User: The target is a response regulator transcription factor from Microbacteriaceae, possibly just one domain of it: LIATAAPHLGGRQTDDAERALADLTAREREIFQLIGQGRTNGEIAAALHLSDSTVKAHVGRVLSKLELRNRVDAVIRAYELGVVGH

The starting binder is a nanobody: QVKLEESGGGLVQAGRSLRLSCAASEHGYVARLTGWFRQAPGKERESVAVISEQHQWDSYADSVKGRFTISRDNAKKTLYLQMNSLKPEDTAVYYCAAYEKVKDSYQSWGQGTQVTVSS

A model of the two together, with the target as the first chain:
């Protein structure tokens, strides 16, 4: 049967996203979502009240944990996982 | 299902520019995310640039940042890629792609347009 026994309908995207993002901290998940919305590091820093250097470090950790090569791939992955805005 | 058609490729000398176009064939089509990808012979397809539906933002691969500009004209349902300062390593087949959120986020792809940059 199915690898998680769940139907393949769109309702399972939330569970798949949670498994894919399990290694991210809450702050990293916030940053990943903002990357998927196309925010720059400066915009993320302003939105989360962080320094640019702190955001850059978080972005690097997100890319590493998700095995992504660059920011464009992170945007694409966010869309694939369904975590970009409604 | 949307059909995408790329055009504008060709043979160009290094340092010159090309502008690629991607037209959607489906009337009334609106993609939430659109982008350009490329694949050189013997290599994996890589992302080049993406743009939001209303061009509130865009994002570029590091290898093309500062040289390429993505844009869209929603009235014409057309996506563009302006490629300046072309280098031989930009040689590839260029594809446009769109995501549709309703159908499991699947991508629709065009047939590609060849860009060849001679030194």
């Amino acid at each position: 049967l199915i690898a998680t026994a769940a139907p393949h309908l769109g309702g399972r995207q939330t569970d798949d996203a949670e498994r894919a993002l399990a290694d991210l901290t809450a702050r990293e998940r916030e940053i990943f979502q903002l990357i998927g919305q196309g925010r720059t590091n400066g915009e993320i820093a302003a939105a989360l009240h962080l320094s640019d250097s702190t955001v850059k470090a978080h972005v690097g950790r997100v890319l590493s944990k998700l095995e992504l090569r660059n920011r464009v791939d992170a945007v694409i992955r966010a869309y694939e996982l369904g975590v970009v805005g409604h | 299902q949307v059909k995408l058609e790329e055009s504008g490729g060709g043979l160009v000398q290094a340092g010159r520019s090309l502008r690629l176009s991607c037209a959607a064939s489906e009337h009334g089509y609106v993609a939430r995310l659109t982008g350009w990808f490329r694949q050189a012979p013997g290599k994996e397809r890589e992302s080049v640039a993406v743009i939001s539906e209303q061009h509130q933002w865009d994002s570029y691969a590091d290898s093309v940042k500062g040289r390429f500009t993505i844009s869209r004209d929603n009235a014409k349902k057309t996506l563009y890629l302006q490629m300046n300062s072309l280098k031989p390593e930009d040689t590839a087949v260029y594809y446009c792609a769109a995501y549709e959120k309703v159908k499991d986020s699947y991508q629709s792809w065009g047939q590609g347009t060849q860009v060849t940059v001679s030194s």

Where is the site?

Advisor: It spans the target's helical residues Q13, G36, Q37, R71 to D73, V75, I76 and Y79 to L81, plus loop residues G38, R69, N70, G82 and V84 to H86. Numbering runs sequentially along each chain, without an antibody scheme. All structures and binding outcomes here are computed, not measured.

User: The first step pairs the binder swaps L33S in CDR1 and S105T in CDR3. What do the old residues touch?

Advisor: That is unknown, since the starting design has no reliable placement on the target. Predicted affinity decreases, and the variant is also unplaced. The start remains the baseline, meaning the best design so far.

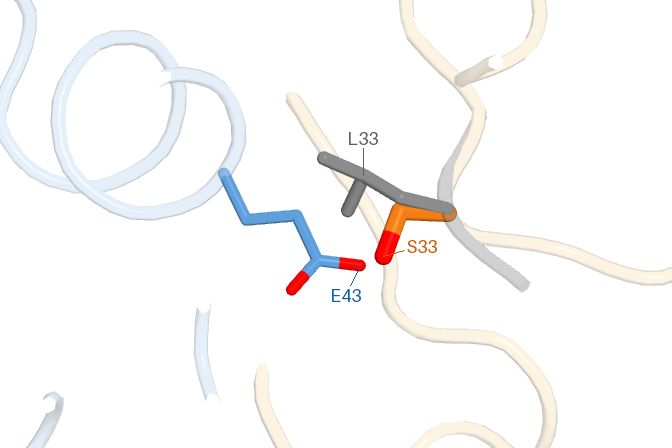
L33S near target E43, with the old binder overlaid on the new pose; old side chains are gray, new ones orange and target residues blue. Only one of the repeated predictions is pictured each time, with dashes for its possible hydrogen bonds; only those that persist from model to model count as bonds in the text.

User: And L33S alone?

Advisor: Predicted affinity again decreases, with no dependable pose. Trading a hydrophobic leucine for a small polar serine is unfavorable by itself, though no contacts show why.

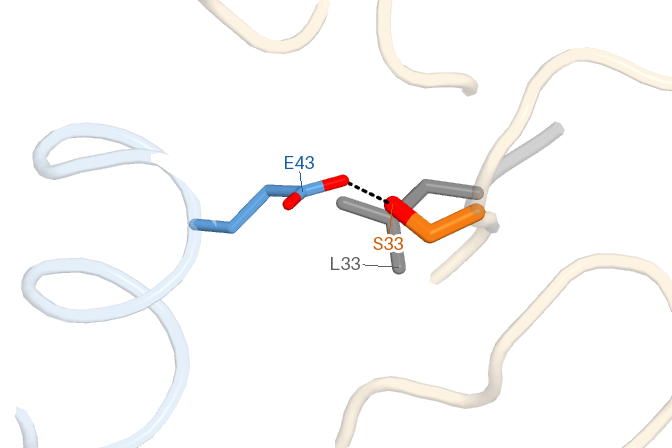
L33S near target E43, with the old binder overlaid on the new pose.

User: What about R32S and L33R in CDR1, with S59P in CDR2?

Advisor: The modelled interface deteriorates. A positive charge moves along CDR1 and proline constrains CDR2, but the placement stays uncertain and the effects cannot be separated.

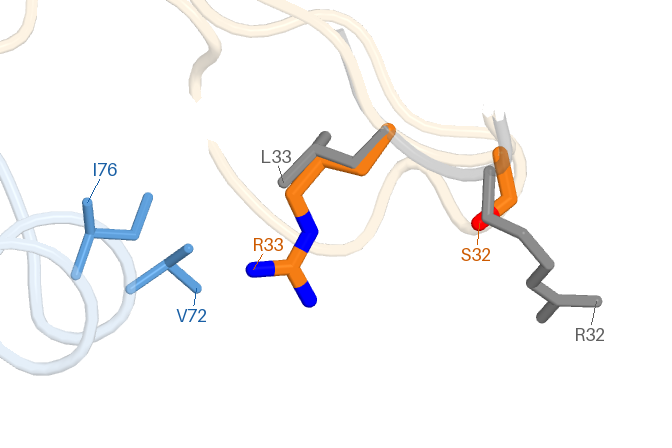
L33R and R32S near target V72 and I76, with the old binder overlaid on the new pose.

User: Suppose R32T shortens that arginine and removes its charge?

Advisor: Predicted affinity is about the same, and the pose is still unresolved. The arginine seems dispensable at this stage, but the baseline stays.

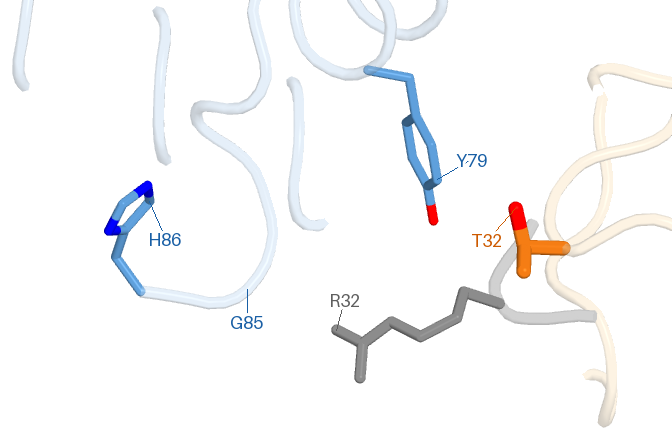
R32T with target Y79, G85 and H86.

User: How does Y99D in CDR3 fare?

Advisor: Predicted affinity decreases. A small acid replaces an aromatic ring, and without a trustworthy pose either change could be responsible.

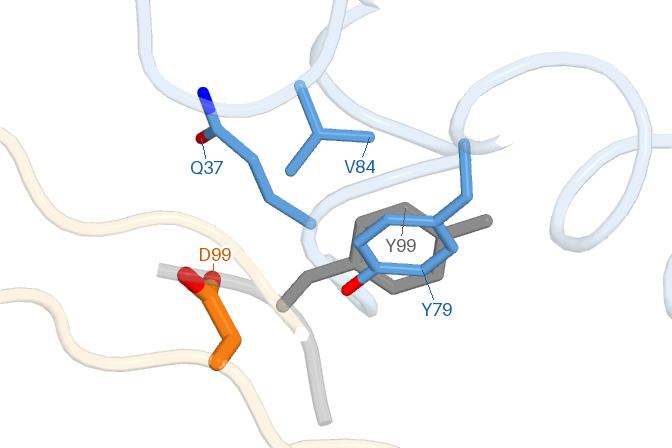
Y99D near target Q37, Y79 and V84, with the old binder overlaid on the new pose.

User: And V50F in CDR2 with Y99M?

Advisor: The modelled interface deteriorates. One position gains a ring and the other loses one, but there are no reliable contacts to explain the result.

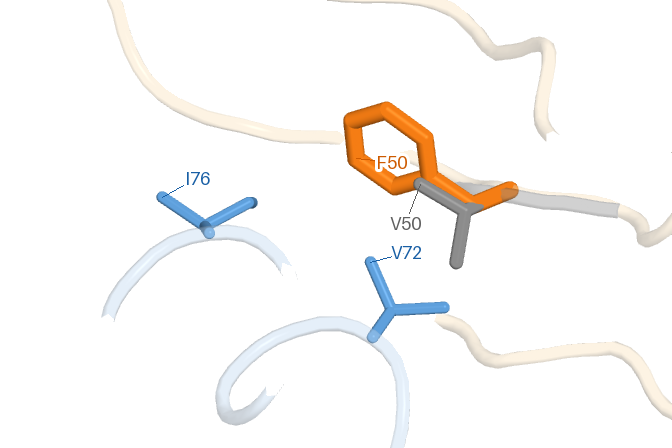
V50F near target V72 and I76, with the old binder overlaid on the new pose.

User: What does S59Y do?

Advisor: With this much larger side chain in CDR2, predicted affinity decreases. The binder still finds no definite position, so the cause is unclear.

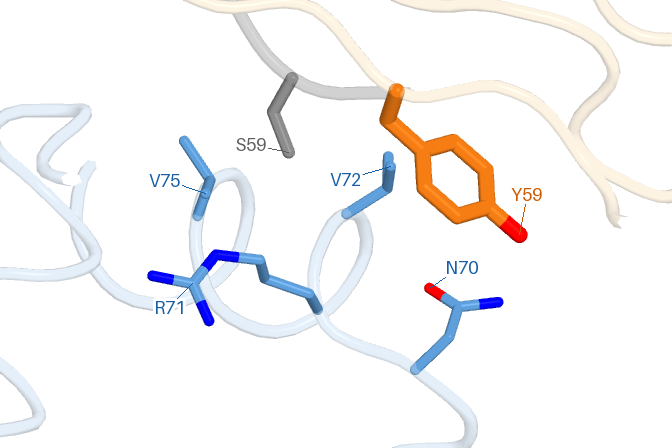
S59Y with target N70, R71, V72 and V75.

User: L33W keeps that position hydrophobic but enlarges it. What happens?

Advisor: Predicted affinity decreases, again without a settled pose. Since both serine and tryptophan lose to leucine, size and shape may matter alongside hydrophobicity.

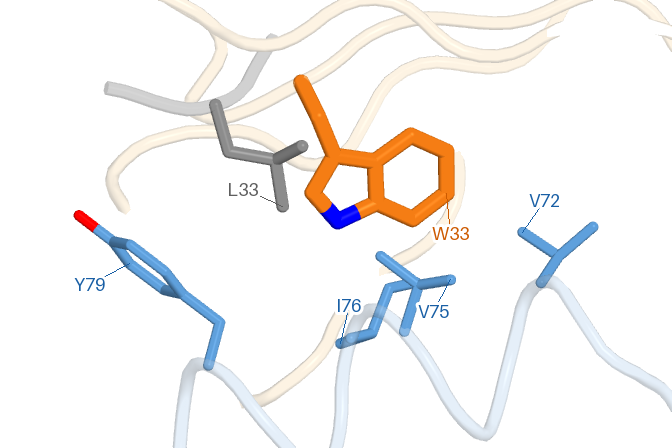
L33W with target V72, V75, I76 and Y79.

User: What about W57F in CDR2 together with Y99F?

Advisor: Neither old residue has known contacts. The modelled interface improves, and a credible pose emerges. The binder's F57 rests against the target's Q37, G38 and V75, while F99 meets the target's I76. Both swaps keep a ring and shed a polar group, which plausibly suits this largely nonpolar surface, though neither can be credited alone. This becomes the baseline.

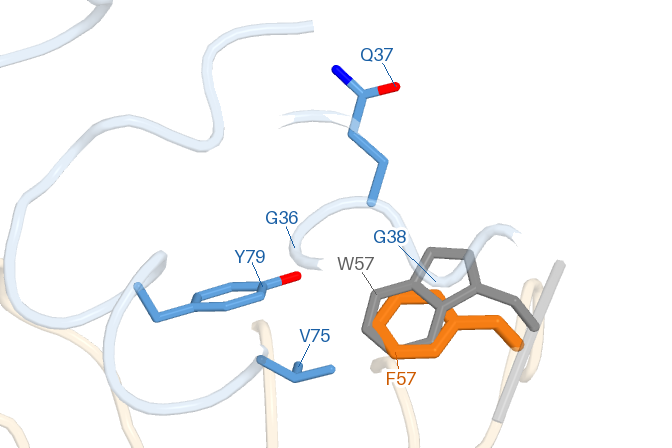
W57F with target G36, Q37, G38, V75 and Y79.

User: Next come K101R and Y106D, both in CDR3. What is there beforehand?

Advisor: K101 grazes the target's Y79 and E80, and Y106 grazes E80. Predicted affinity decreases, and the pose becomes unreliable. Replacing a ring with an acid near the target's acidic E80 may be unfavorable, but K101R could also contribute. Both swaps are dropped.

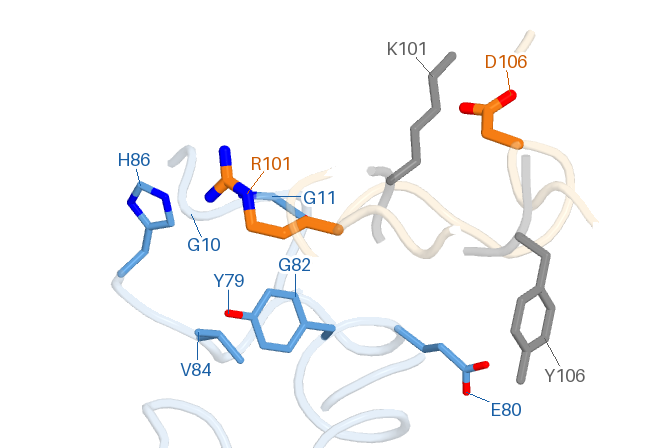
K101R and Y106D with target residues including Y79 and E80.

User: And V102L in the same loop?

Advisor: V102 has no consistent contact with the target. The modelled interface is essentially unchanged. Leucine makes no lasting contact either, so its extra carbon probably has nothing to engage, and valine stays.

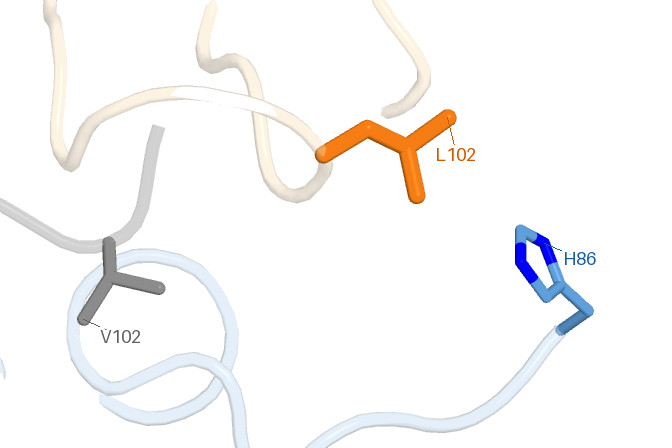
V102L near target H86, with the old binder overlaid on the new pose.

User: What about S105P?

Advisor: S105 lies against the target's E80. Predicted affinity holds about level. Proline loses that contact, while the binder's R32 gains hydrogen bonds to the backbone of the target's G85 and H86. These changes may offset each other, and the swap is not kept.

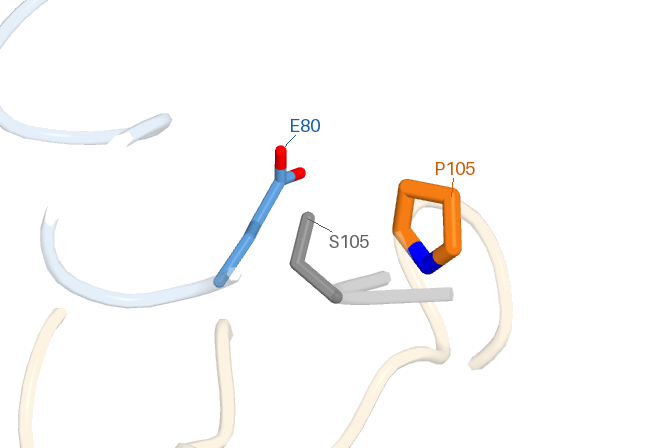
S105P near target E80, with the old binder overlaid on the new pose.

User: How does S59E turn out?

Advisor: S59 only brushes the target's R71, V72 and V75. Predicted affinity increases. Glutamate forms a salt bridge with R71 and leans on V72, and the binder's R32 gains a hydrogen bond to the target's G85 backbone. Charge pairing is the likely reason, which fits the earlier loss with bulky, neutral tyrosine. E59 joins the baseline.

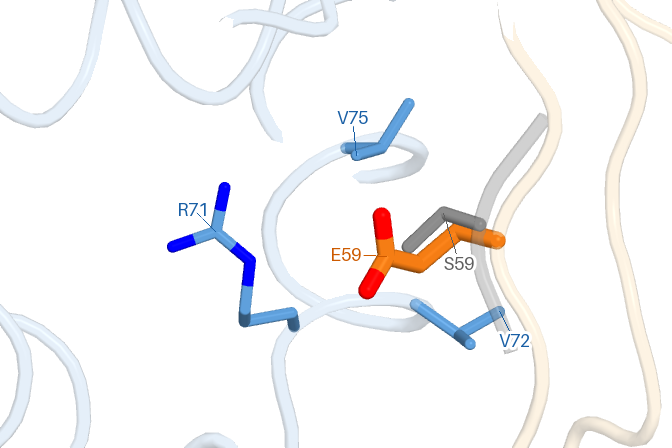
S59E with target R71, V72 and V75.

User: What if CDR1 takes R32H and L33T?

Advisor: R32 sits against the target's Y79 and bonds to the G85 backbone, while L33 nestles among the target's V75, I76 and Y79. Predicted affinity decreases sharply, and the binder loses its defined position. Threonine probably covers that hydrophobic patch poorly, in keeping with the serine result, but R32H may share the blame.

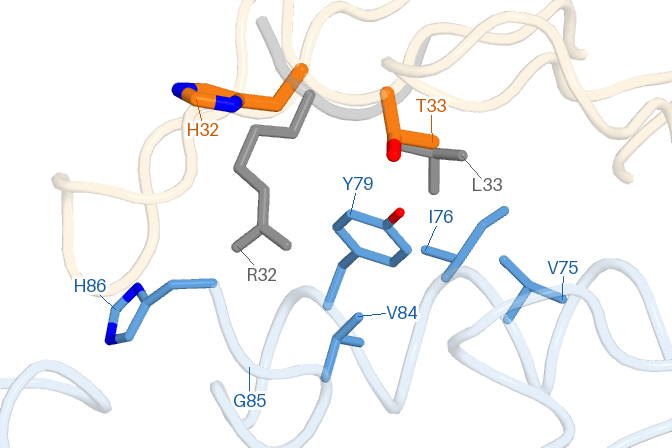
L33T and R32H overlaid on the earlier pose, with target residues including V75, I76, Y79 and G85.

User: And L33Y, V50H and D104G together?

Advisor: L33 covers the same patch, V50 contacts the target's V72 and I76, and D104 in CDR3 has no stable partner. The modelled interface deteriorates greatly, leaving no credible pose. Larger, more polar rings may fit badly where aliphatic side chains sat, and glycine may loosen CDR3. The effects cannot be told apart, and the baseline stands.

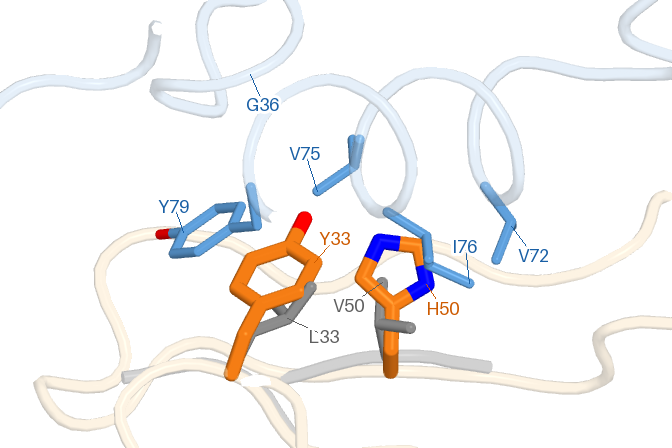
L33Y and V50H overlaid on the earlier pose, with target residues including V72, V75, I76 and Y79.

User: Y106F removes just a hydroxyl. What follows?

Advisor: Y106 makes only glancing contact with the target's E80. Predicted affinity increases. The pose shifts and F106 settles against the target's Y79 and E80, although the binder's Q107 loses its hydrogen bond to E80. A fully nonpolar ring may be easier to bury here. The swap is carried forward.

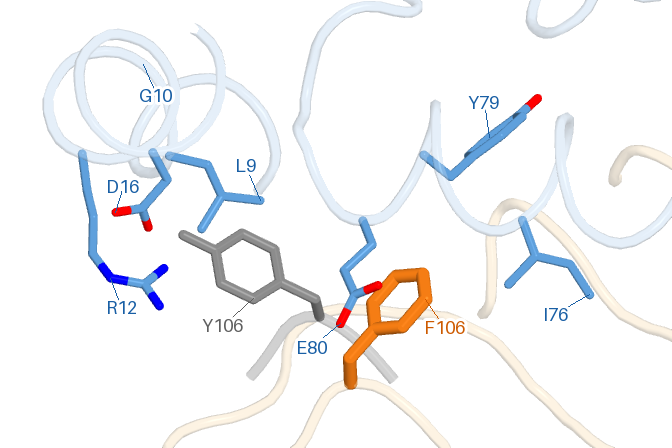
Y106F with target residues including I76, Y79 and E80.

User: What about reversing a charge with D104R?

Advisor: D104 still has no regular contact. Predicted affinity stays much the same. In a shifted pose, R104 lies along the target's E80 and hydrogen bonds to the L81 backbone, and the binder's F99 reaches Y79 and E80. However, binder R32 leaves target Y79, binder L33 leaves target I76, and binder E44 loses its salt bridge to target R69. Gains and losses seem to cancel, so the baseline is unchanged.

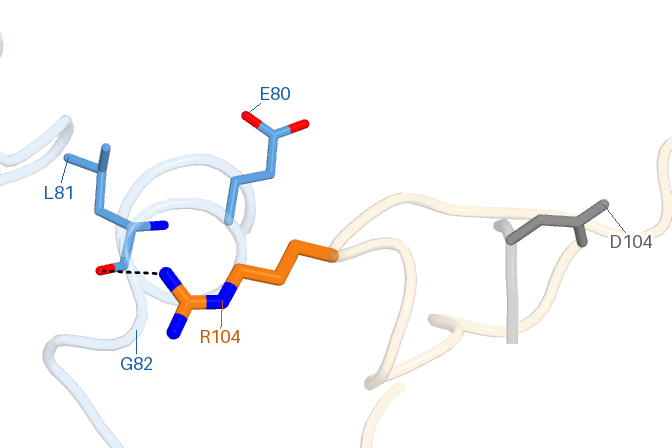
D104R near target E80, L81 and G82, with the old binder overlaid on the new pose.

User: And D104R combined with R32P and, in CDR2, D58T?

Advisor: R32 touches the target's Y79 and bonds to the G85 backbone, while neither aspartate has a steady partner. The modelled interface improves, and all three swaps enter the baseline.

The pose shifts, with P32 just skimming Y79, T58 making no lasting contact, and R104 meeting the target's Q13 and E80. The binder's S52 and H55 now hydrogen bond to Y79, and H55 also contacts the target's Q37. The salt bridge from binder E44 to target R69 goes, as do contacts of binder V50 with target V75 and binder F99 with target I76. The closer CDR2 engagement may explain the gain. D104R alone was neutral, so the other swaps seem to matter, separately or in combination.

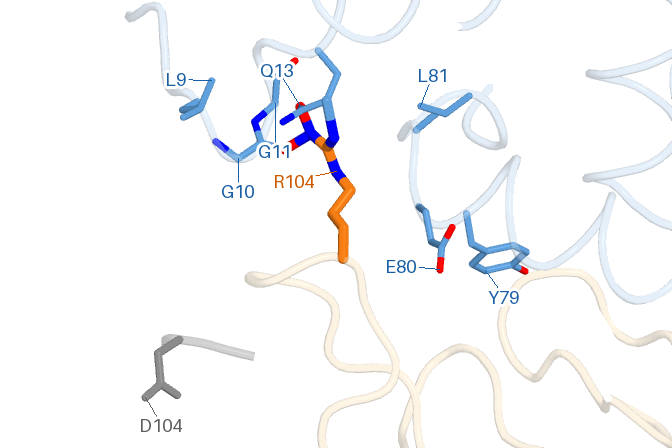
D104R near target residues including Q13 and E80, with the old binder overlaid on the new pose.

User: What does F106H do?

Advisor: In this baseline, F106 rests on the target's I76. Predicted affinity decreases, and histidine holds no steady contact. The binder's P32 and F99 gain contact with target Y79 and I76 respectively, but F99 leaves Y79, binder R104 leaves target E80, and binder H55 loses its hydrogen bond to the target's V84 backbone. As with tyrosine, a more polar ring appears to suit this position less well, so phenylalanine stays.

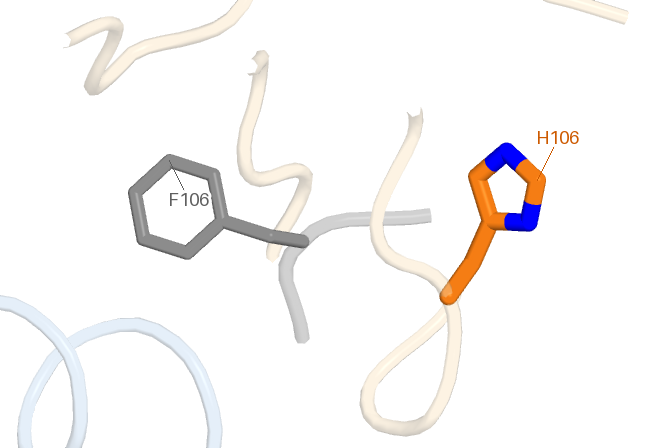
F106H, with the old binder overlaid on the new pose and no target residue close enough to draw.

User: Which design is best overall?

Advisor: The one carrying R32P, W57F, D58T, S59E, Y99F, D104R and Y106F: QVKLEESGGGLVQAGRSLRLSCAASEHGYVAPLTGWFRQAPGKERESVAVISEQHQFTEYADSVKGRFTISRDNAKKTLYLQMNSLKPEDTAVYYCAAFEKVKRSFQSWGQGTQVTVSS

Its predicted affinity is far higher than the start's, and its interface is modelled with confidence.

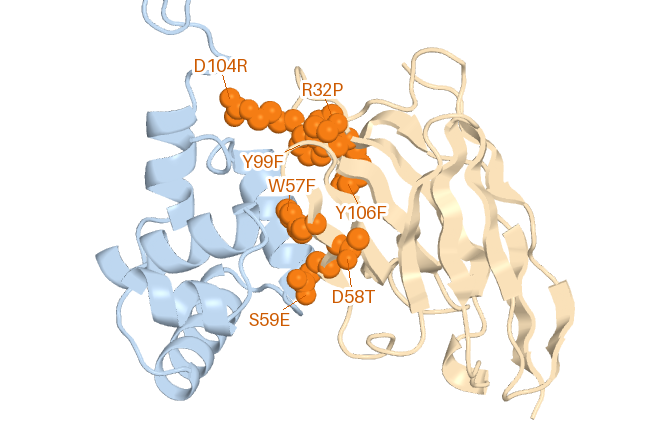
The final complex, with the target pale blue, the binder pale orange and side chains that differ from the start as orange spheres.

User: So what does this target want from a binder?

Advisor: The predictions favor nonpolar cover for the target's V72, V75, I76 and Y79. The binder supplies it through aliphatic L33 and V50, framework F37, and phenylalanines at 57, 99 and 106, with F57 extending to the target's Q37 and G38.

Around that core they favor matched polar partners. An acid at binder position 59 pairs with target R71. Binder S52 and H55 hydrogen bond to target Y79, and H55 also bonds to the V84 backbone. In the framework, S47 bonds to target D73 and the backbone of R45 to target R69. Binder R104 lies by target Q13 and E80, though it comes with a gain only alongside P32 and T58.

The predictions argue against replacing the binder's L33, since every design that does so fares worse, and against polar side chains at 106. Aspartate at 99 and tyrosine at 59 are disfavored in the starting design, as are bulky rings at 50, though those appear only alongside other swaps.